Engineer: Which surface of the target does the binder cover?

Analyst: It covers one face of a helix, along with neighboring strands and a loop, on a PadR N-terminal domain-containing transcription regulator from Streptomyces. The patch has exposed nonpolar side chains bordered by charged ones. Every structure and binding outcome here is computed rather than measured.

Engineer: The target sequence is: MSYPFRVTDATVDVVEALLSGDDELYGLKIAKSINRPSGSVVPILMRLEACGWVLSEWEQDGAVRGPRRRFYRLHADHVAEARRLVSERKTAPKKAHSGILQPGLGGAR

The starting design, a 93-residue minibinder, is: LPGLEKMSADEQHAALGRLLAEFKSRAESLSSEDLVRFAEKIIEQMYEVVAVVRRKYRGKDPAIIERAIDIYEKSHKAIDRIVEEIAEERAAQ

The two are predicted to dock like this:
């Protein structure tokens, strides 16, 4: 299947996290959940949003301190494709990235 | 960043570079608390630049958007590395 983005292990990890059903996913939360730095995760989210797979919005409630969080979700029209992408990776012999990484600093968290 | 949407693509890409240069010029002079806050502020500003580029060039020139995202990615990683290096140096004192 052809995708509108480069398919990397990091990209599939991000897509898998978005499929979790959590409706308050922000960049740092995703980065922590897949053990990858936010400096790698946020650009993937940007690319997914550019092709229409991901939607995002700023946190609406007036957070008291710190940068506003940017919430991400899969566009409903692409959920089936996203499940297929993750399923295709699961039949491959390679493992996801296993290094211990701190989440990066994120103004878009 | 006033006037950002009216800038050319090259100027918008350059704005990302100027934000990174601004971070680098001040990073070592800041306290650890101020360093983290400044890094987060710069990264947020970079995100906003890329968001403008993505909106302006959606459906027009995907290479312009990809370059902005690539610059953002490299810059974010550089900032993370610099913050980590400074923190390690200070912890070793």
């Amino acid at each position: 299947m052809s995708y509108p983005f480069r398919v990397t292990d990091a990209t599939v990890d991000v897509v898998e996290a978005l499929l979790s059903g959590d409706d308050e996913l922000y960049g740092l939360k995703i980065a922590k959940s897949i053990n990858r730095p936010s400096g790698s995760v946020v650009p993937i989210l940007m690319r997914l949003e550019a092709c229409g797979w991901v939607l995002s919005e700023w946190e609406q409630d007036g957070a008291v301190r710190g940068p506003r969080r940017r919430f991400y979700r899969l566009h409903a029209d692409h959920v089936a494709e996203a499940r297929r992408l993750v399923s295709e990776r699961k039949t491959a012999p390679k493992k996801a990235h296993s290094g211990i990484l701190q989440p990066g600093l994120g103004g878009a968290r | 960043l006033p006037g950002l949407e009216k800038m050319s693509a090259d100027e918008q890409h350059a704005a990302l570079g100027r934000l990174l240069a601004e971070f680098k010029s001040r990073a070592e002079s800041l306290s650890s608390e101020d360093l983290v806050r400044f890094a987060e502020k710069i990264i947020e500003q970079m995100y906003e630049v890329v968001a403008v580029v993505r909106r302006k060039y959606r459906g027009k020139d995907p290479a312009i958007i990809e370059r902005a995202i690539d610059i953002y990615e490299k810059s974010h990683k550089a900032i993370d590395r610099i913050v980590e290096e400074i923190a390690e140096e200070r912890a070793a004192q």

That is our first working design, and swaps always refer to the binder. What happens with Y47G and I69A? In helix 2, Y47 touches target V42, M46, W58, R70 and A108 and hydrogen-bonds to target R70 and Y72. In helix 3, I69 lies against target P43, M46 and R47.

Analyst: The mutant is a far poorer predicted binder, with no reliable placement on the target. Shrinking both side chains probably hollows out the interface, though their effects cannot be separated.

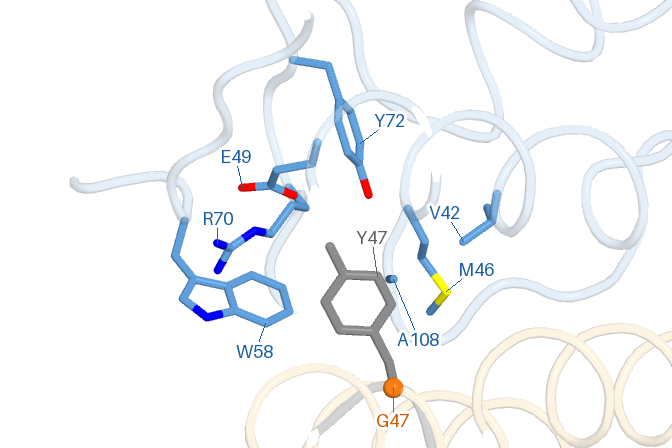
Y47G on the earlier pose near target M46, W58 and R70, with the old side chain gray, the new residue orange and target residues blue. In every panel, a dashed line is a polar contact in that particular model; the text goes by what most predictions agree on, which may be fewer bonds.

Engineer: How about E44W with E48K, in helix 2? E44 rests on target P67, and E48 forms a salt bridge with target R68.

Analyst: The calculation strongly disfavors them. The binder shifts, W44 meets target W58, and K48 has no stable partner. Putting a positive charge near target R68 may hurt, as may the bulky tryptophan.

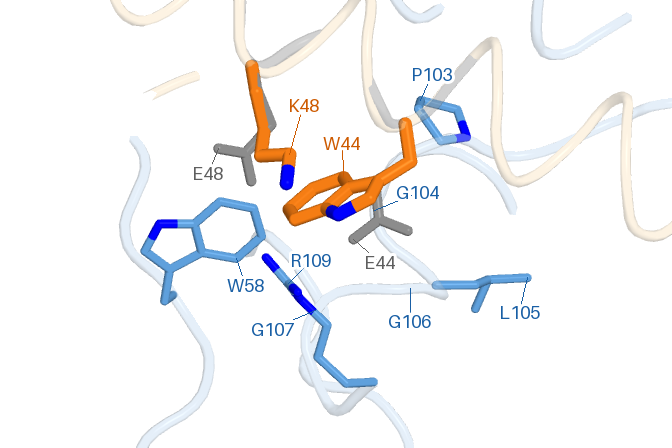
E44W and E48K, with the old binder laid onto the new pose, near target W58 and P103 to G107.

Engineer: Binder Y72, in helix 3, covers target V42, P43 and M46. What does Y72L do?

Analyst: It gives a much poorer predicted binder that lacks a dependable pose. Leucine is still hydrophobic, which suggests that this patch needs something more, perhaps the reach and flat face of the ring.

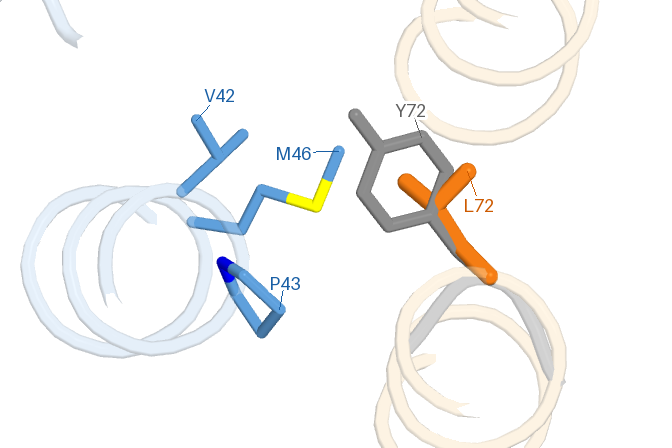
Y72L on the earlier pose, beside target V42, P43 and M46.

Engineer: And Y72R at that same patch, together with R54Y? R54, in helix 2, makes a salt bridge with target E49.

Analyst: This mutant is heavily disfavored, and its position on the target is uncertain. A charged arginine probably suits the nonpolar patch badly, but R54Y could contribute too.

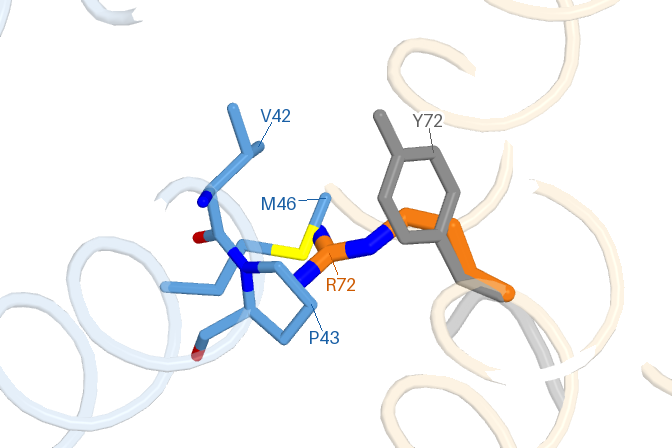
Y72R on the earlier pose, beside target V42, P43 and M46.

Engineer: In helix 3, E66 pairs with target R47, while K77 touches target G39 and S40. What about E66D with K77D?

Analyst: Predicted binding is far poorer, and no trustworthy pose emerges. The shorter D66 might fail to reach target R47, while K77D both shortens a side chain and reverses its charge. Either could be responsible.

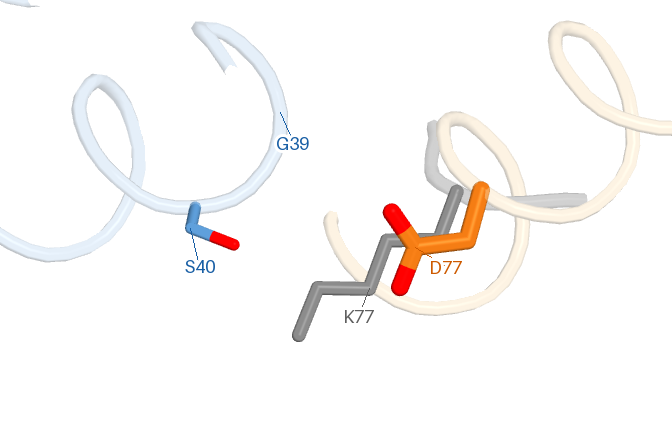
K77D with target G39 and S40.

Engineer: Suppose we combine Y47R and E66S, replacing the ring against target M46 and W58 and the acid paired with target R47.

Analyst: That combination is strongly disfavored, again without a credible pose. The new arginine may be repelled by target R70, and serine cannot keep the salt bridge.

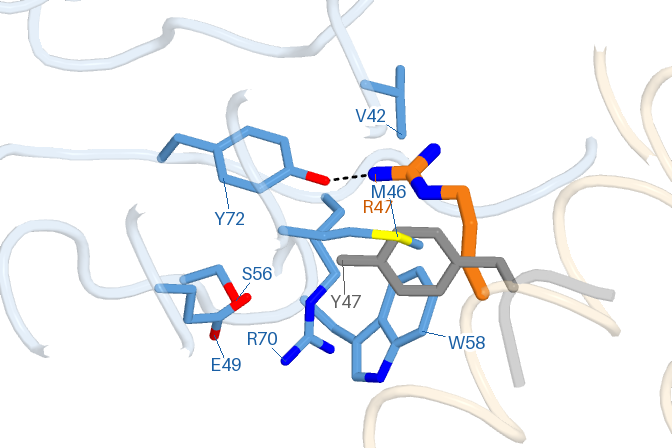
Y47R amid target M46, W58, R70 and Y72.

Engineer: What about L1M with R54I? L1, at the binder's N-terminus, has no lasting target contact, and R54 has its salt bridge to target E49.

Analyst: This is a far better predicted binder, and it becomes the working design. I54 sits against target M46 and A50. Binder D70 loses its salt bridge to target R47, and binder K77 leaves target G39. Nonpolar packing at 54 plausibly outweighs an exposed ion pair. M1 still has no stable contact, so R54I is the likelier cause, though it is not isolated.

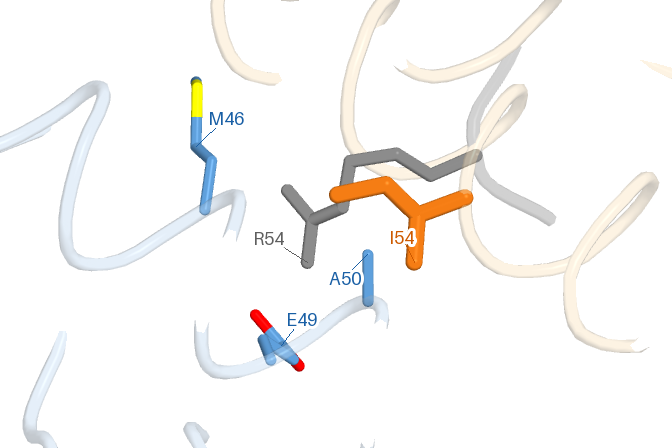
R54I with target M46, E49 and A50.

Engineer: From there, how do R37Y and R58K fare? R37, in helix 2, has no regular partner, and R58, in the following loop, hydrogen-bonds to the backbone of target E49.

Analyst: Predicted binding is about the same, so neither swap is kept. Y37 reaches target G66 and P67, while K58 only grazes target E49, A50 and G52. The added packing may offset the lost hydrogen bond, or both may matter little.

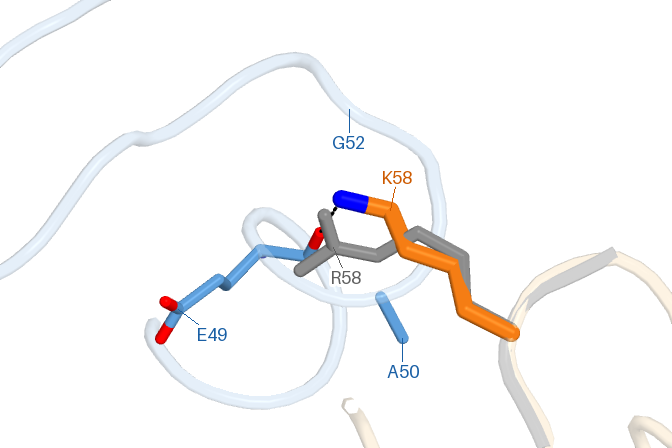
R58K with target E49, A50 and G52.

Engineer: And E40D with R58N? E40, in helix 2, brushes target P67, G106 and G107, and R58 has that backbone hydrogen bond.

Analyst: The calculation disfavors this mutant by a wide margin. D40 rests on target P67, while N58 loses the hydrogen bond and hardly reaches target A50. The mutant with K58 also loses that bond without harm, so the cause may instead be length or charge at 58, or E40D.

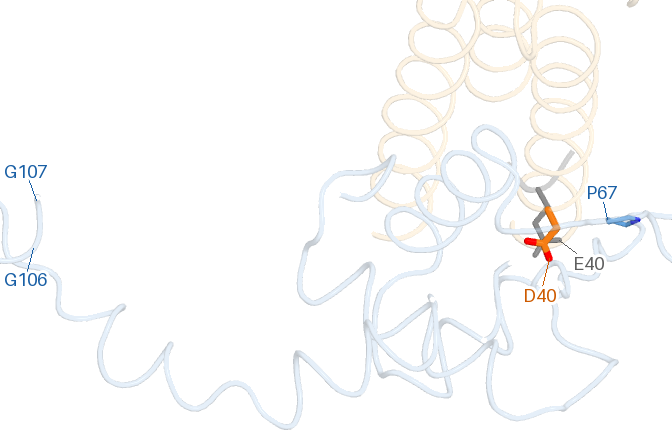
E40D with target P67, G106 and G107.

Engineer: D80, in helix 3, hydrogen-bonds to the backbone of target L105. What does D80N do?

Analyst: It makes a poorer predicted binder. N80 holds no consistent contact, possibly because a neutral amide accepts a backbone hydrogen bond less strongly than a carboxylate does.

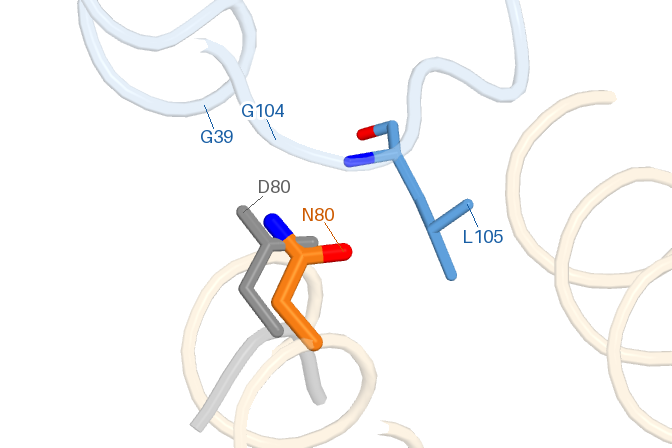
D80N with target G39, G104 and L105.

Engineer: How about I43S with I54V, both in helix 2? I43 touches target G107, and I54 touches target M46 and A50.

Analyst: The pair is strongly disfavored. S43 has no stable contact, and V54 keeps target A50 but loses M46. Binder Y72 also slips off target P43, and binder H76 off target G39. Reduced nonpolar bulk at either swapped site may loosen the interface.

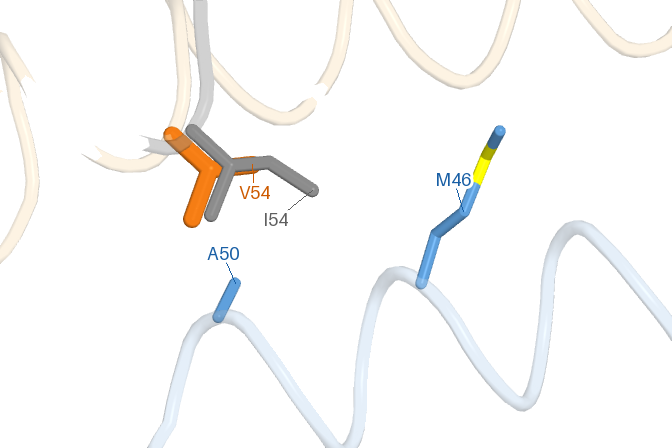
I54V with target M46 and A50.

Engineer: What happens with I69Y alone, where the isoleucine meets target P43, M46 and R47?

Analyst: The mutant is a poorer predicted binder. Y69 touches the same residues, but the pose moves. Despite some new contacts, binder I54, Y72 and E73 lose their packing against target A50, M46 and P43, respectively. The larger ring seems to push its neighbors out of place.

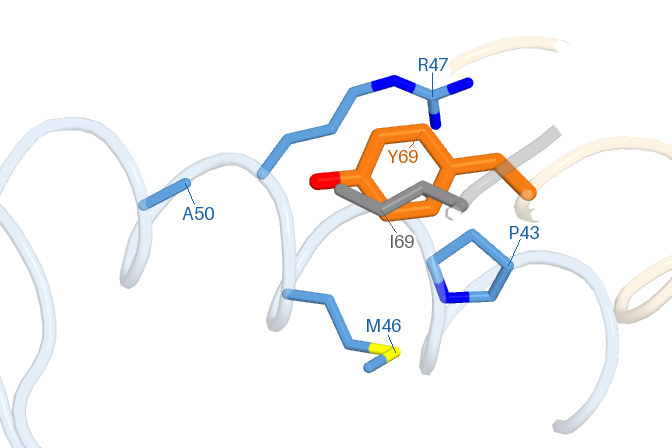
I69Y with target P43, M46, R47 and A50.

Engineer: And E48Q with E73D? E48 pairs with target R68, while E73, in helix 3, touches target P43 and pairs with target R47.

Analyst: Predicted binding is much poorer. Q48 lies against target W58 and D73 stays on target P43, but both salt bridges disappear. Lost charge at 48 and lost reach at 73 are reasonable explanations, in unknown proportion.

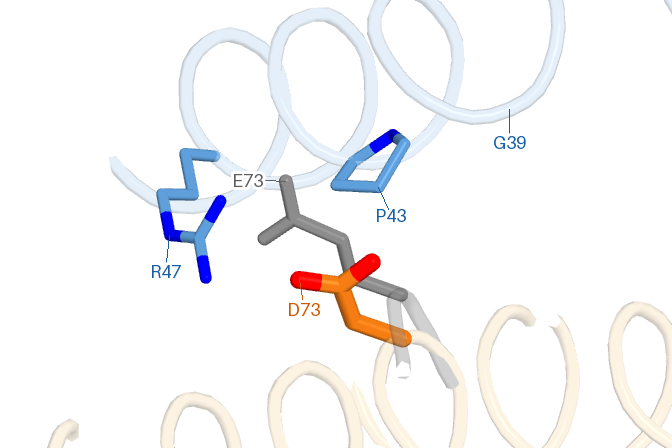
E73D with target G39, P43 and R47.

Engineer: What about E40Y with I54V? E40 skims target P67, G106 and G107, and I54 sits on target M46 and A50.

Analyst: The calculation heavily disfavors them. Y40 finds target L105, and V54 again loses target M46. Both mutants carrying valine suggest that isoleucine's extra carbon matters, although each includes another swap.

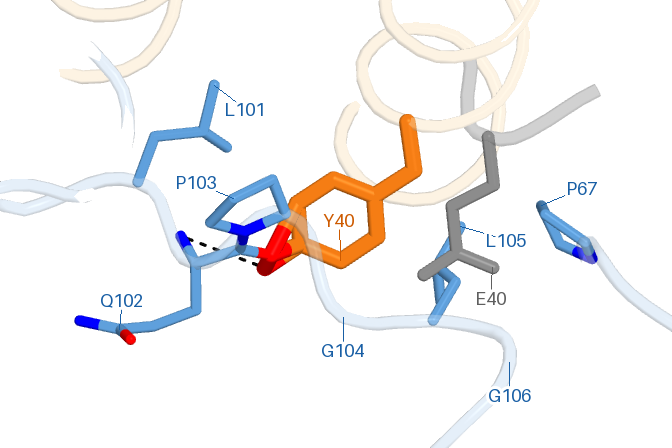
E40Y with target P67 and L101 to G106.

Engineer: How does Y47Q fare? In the working design, Y47 touches target V42, M46, W58, R70 and A108 and hydrogen-bonds to target Y72.

Analyst: It is a better predicted binder and becomes the working design. Q47 keeps target M46 and W58 and the hydrogen bond to target Y72. Binder E44 gains packing against target W58 and R68, while binder I54 trades target A50 for E49. The slimmer side chain may let helix 2 settle more comfortably while still filling space that glycine would leave empty, and without arginine's charge.

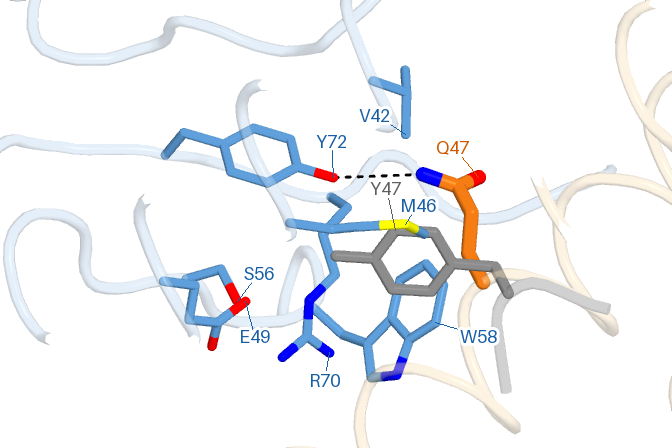
Y47Q amid target M46, W58, R70 and Y72.

Engineer: A51, in helix 2, only just reaches target R70. What about A51Q?

Analyst: The prediction is essentially unchanged, so alanine stays. Q51 lies against target R70 and hydrogen-bonds to target E49, S56 and R70. Those bonds may only repay the cost of taking polar groups out of water.

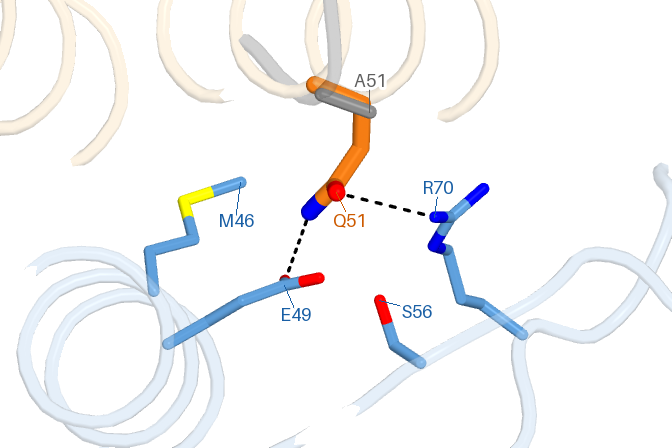
A51Q with target M46, E49, S56 and R70.

Engineer: And K41E with Q47M? K41, in helix 2, grazes target P67. Q47 touches target M46 and W58 and hydrogen-bonds to target Y72.

Analyst: The calculation has no real preference, and the working design stands. E41 rests on target P67, while M47 contacts target M46, W58 and R70 without the hydrogen bond. Packing by a flexible, uncharged side chain may be enough at 47.

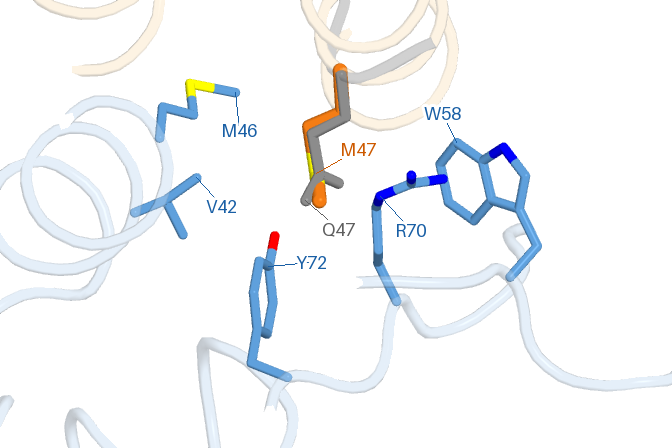
Q47M amid target M46, W58, R70 and Y72.

Engineer: What if K41E, at that light contact with target P67, comes with E85R? E85, in helix 3, has no persistent target contact.

Analyst: Predicted binding stays about level, and neither swap is carried forward. E41 merely brushes target P67, and R85 finds no partner. Both positions are probably too peripheral for their charge to matter much.

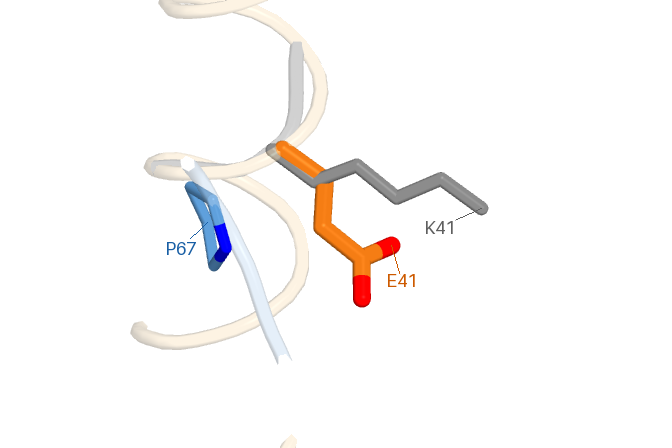
K41E beside target P67.

Engineer: Which design comes out best overall?

Analyst: The one carrying L1M, Y47Q and R54I. It is a far better predicted binder than the start, and its interface is modelled with confidence. Its sequence is: MPGLEKMSADEQHAALGRLLAEFKSRAESLSSEDLVRFAEKIIEQMQEVVAVVIRKYRGKDPAIIERAIDIYEKSHKAIDRIVEEIAEERAAQ

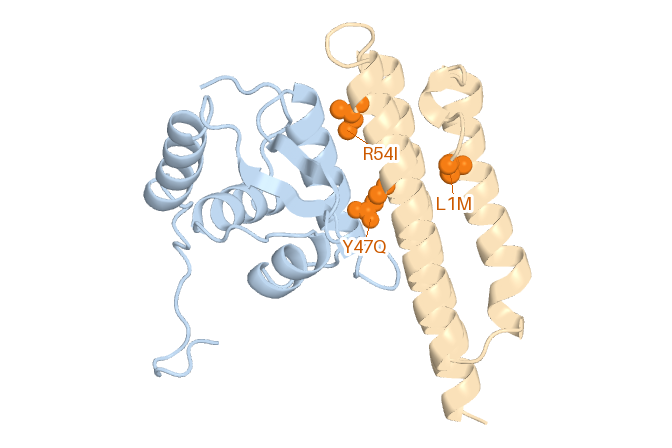
The whole final complex, with the target pale blue, the binder pale orange and side chains that differ from the start as orange spheres.

Engineer: So what does this target want from a binder?

Analyst: The predictions favor closely fitted packing around target M46, supplied by binder Q47, V50, I54, I69 and Y72. Single swaps give the clearest guidance: tyrosine over leucine at 72, isoleucine over tyrosine at 69, and glutamine over tyrosine at 47. Paired swaps suggest that methionine also serves at 47 and that 54 suits a nonpolar side chain long enough to reach target M46.

Around that center, they favor glutamates facing the target's arginines, with binder E44 and E48 at target R68 and binder E73 at target R47, though this evidence comes from paired swaps. Binder R58 and H76 add hydrogen bonds to the target's E49 backbone and S38, respectively. Aspartate is preferred to asparagine at binder position 80, although it is not among the final design's main contacts.

The calculations argue against stripping the central side chains down, crowding position 69, placing arginine at 47 or 72, or shortening, neutralizing or reversing the acids that form salt bridges. Extra hydrogen bonds at 51 and charge reversals at 41 and 85 bring no predicted gain.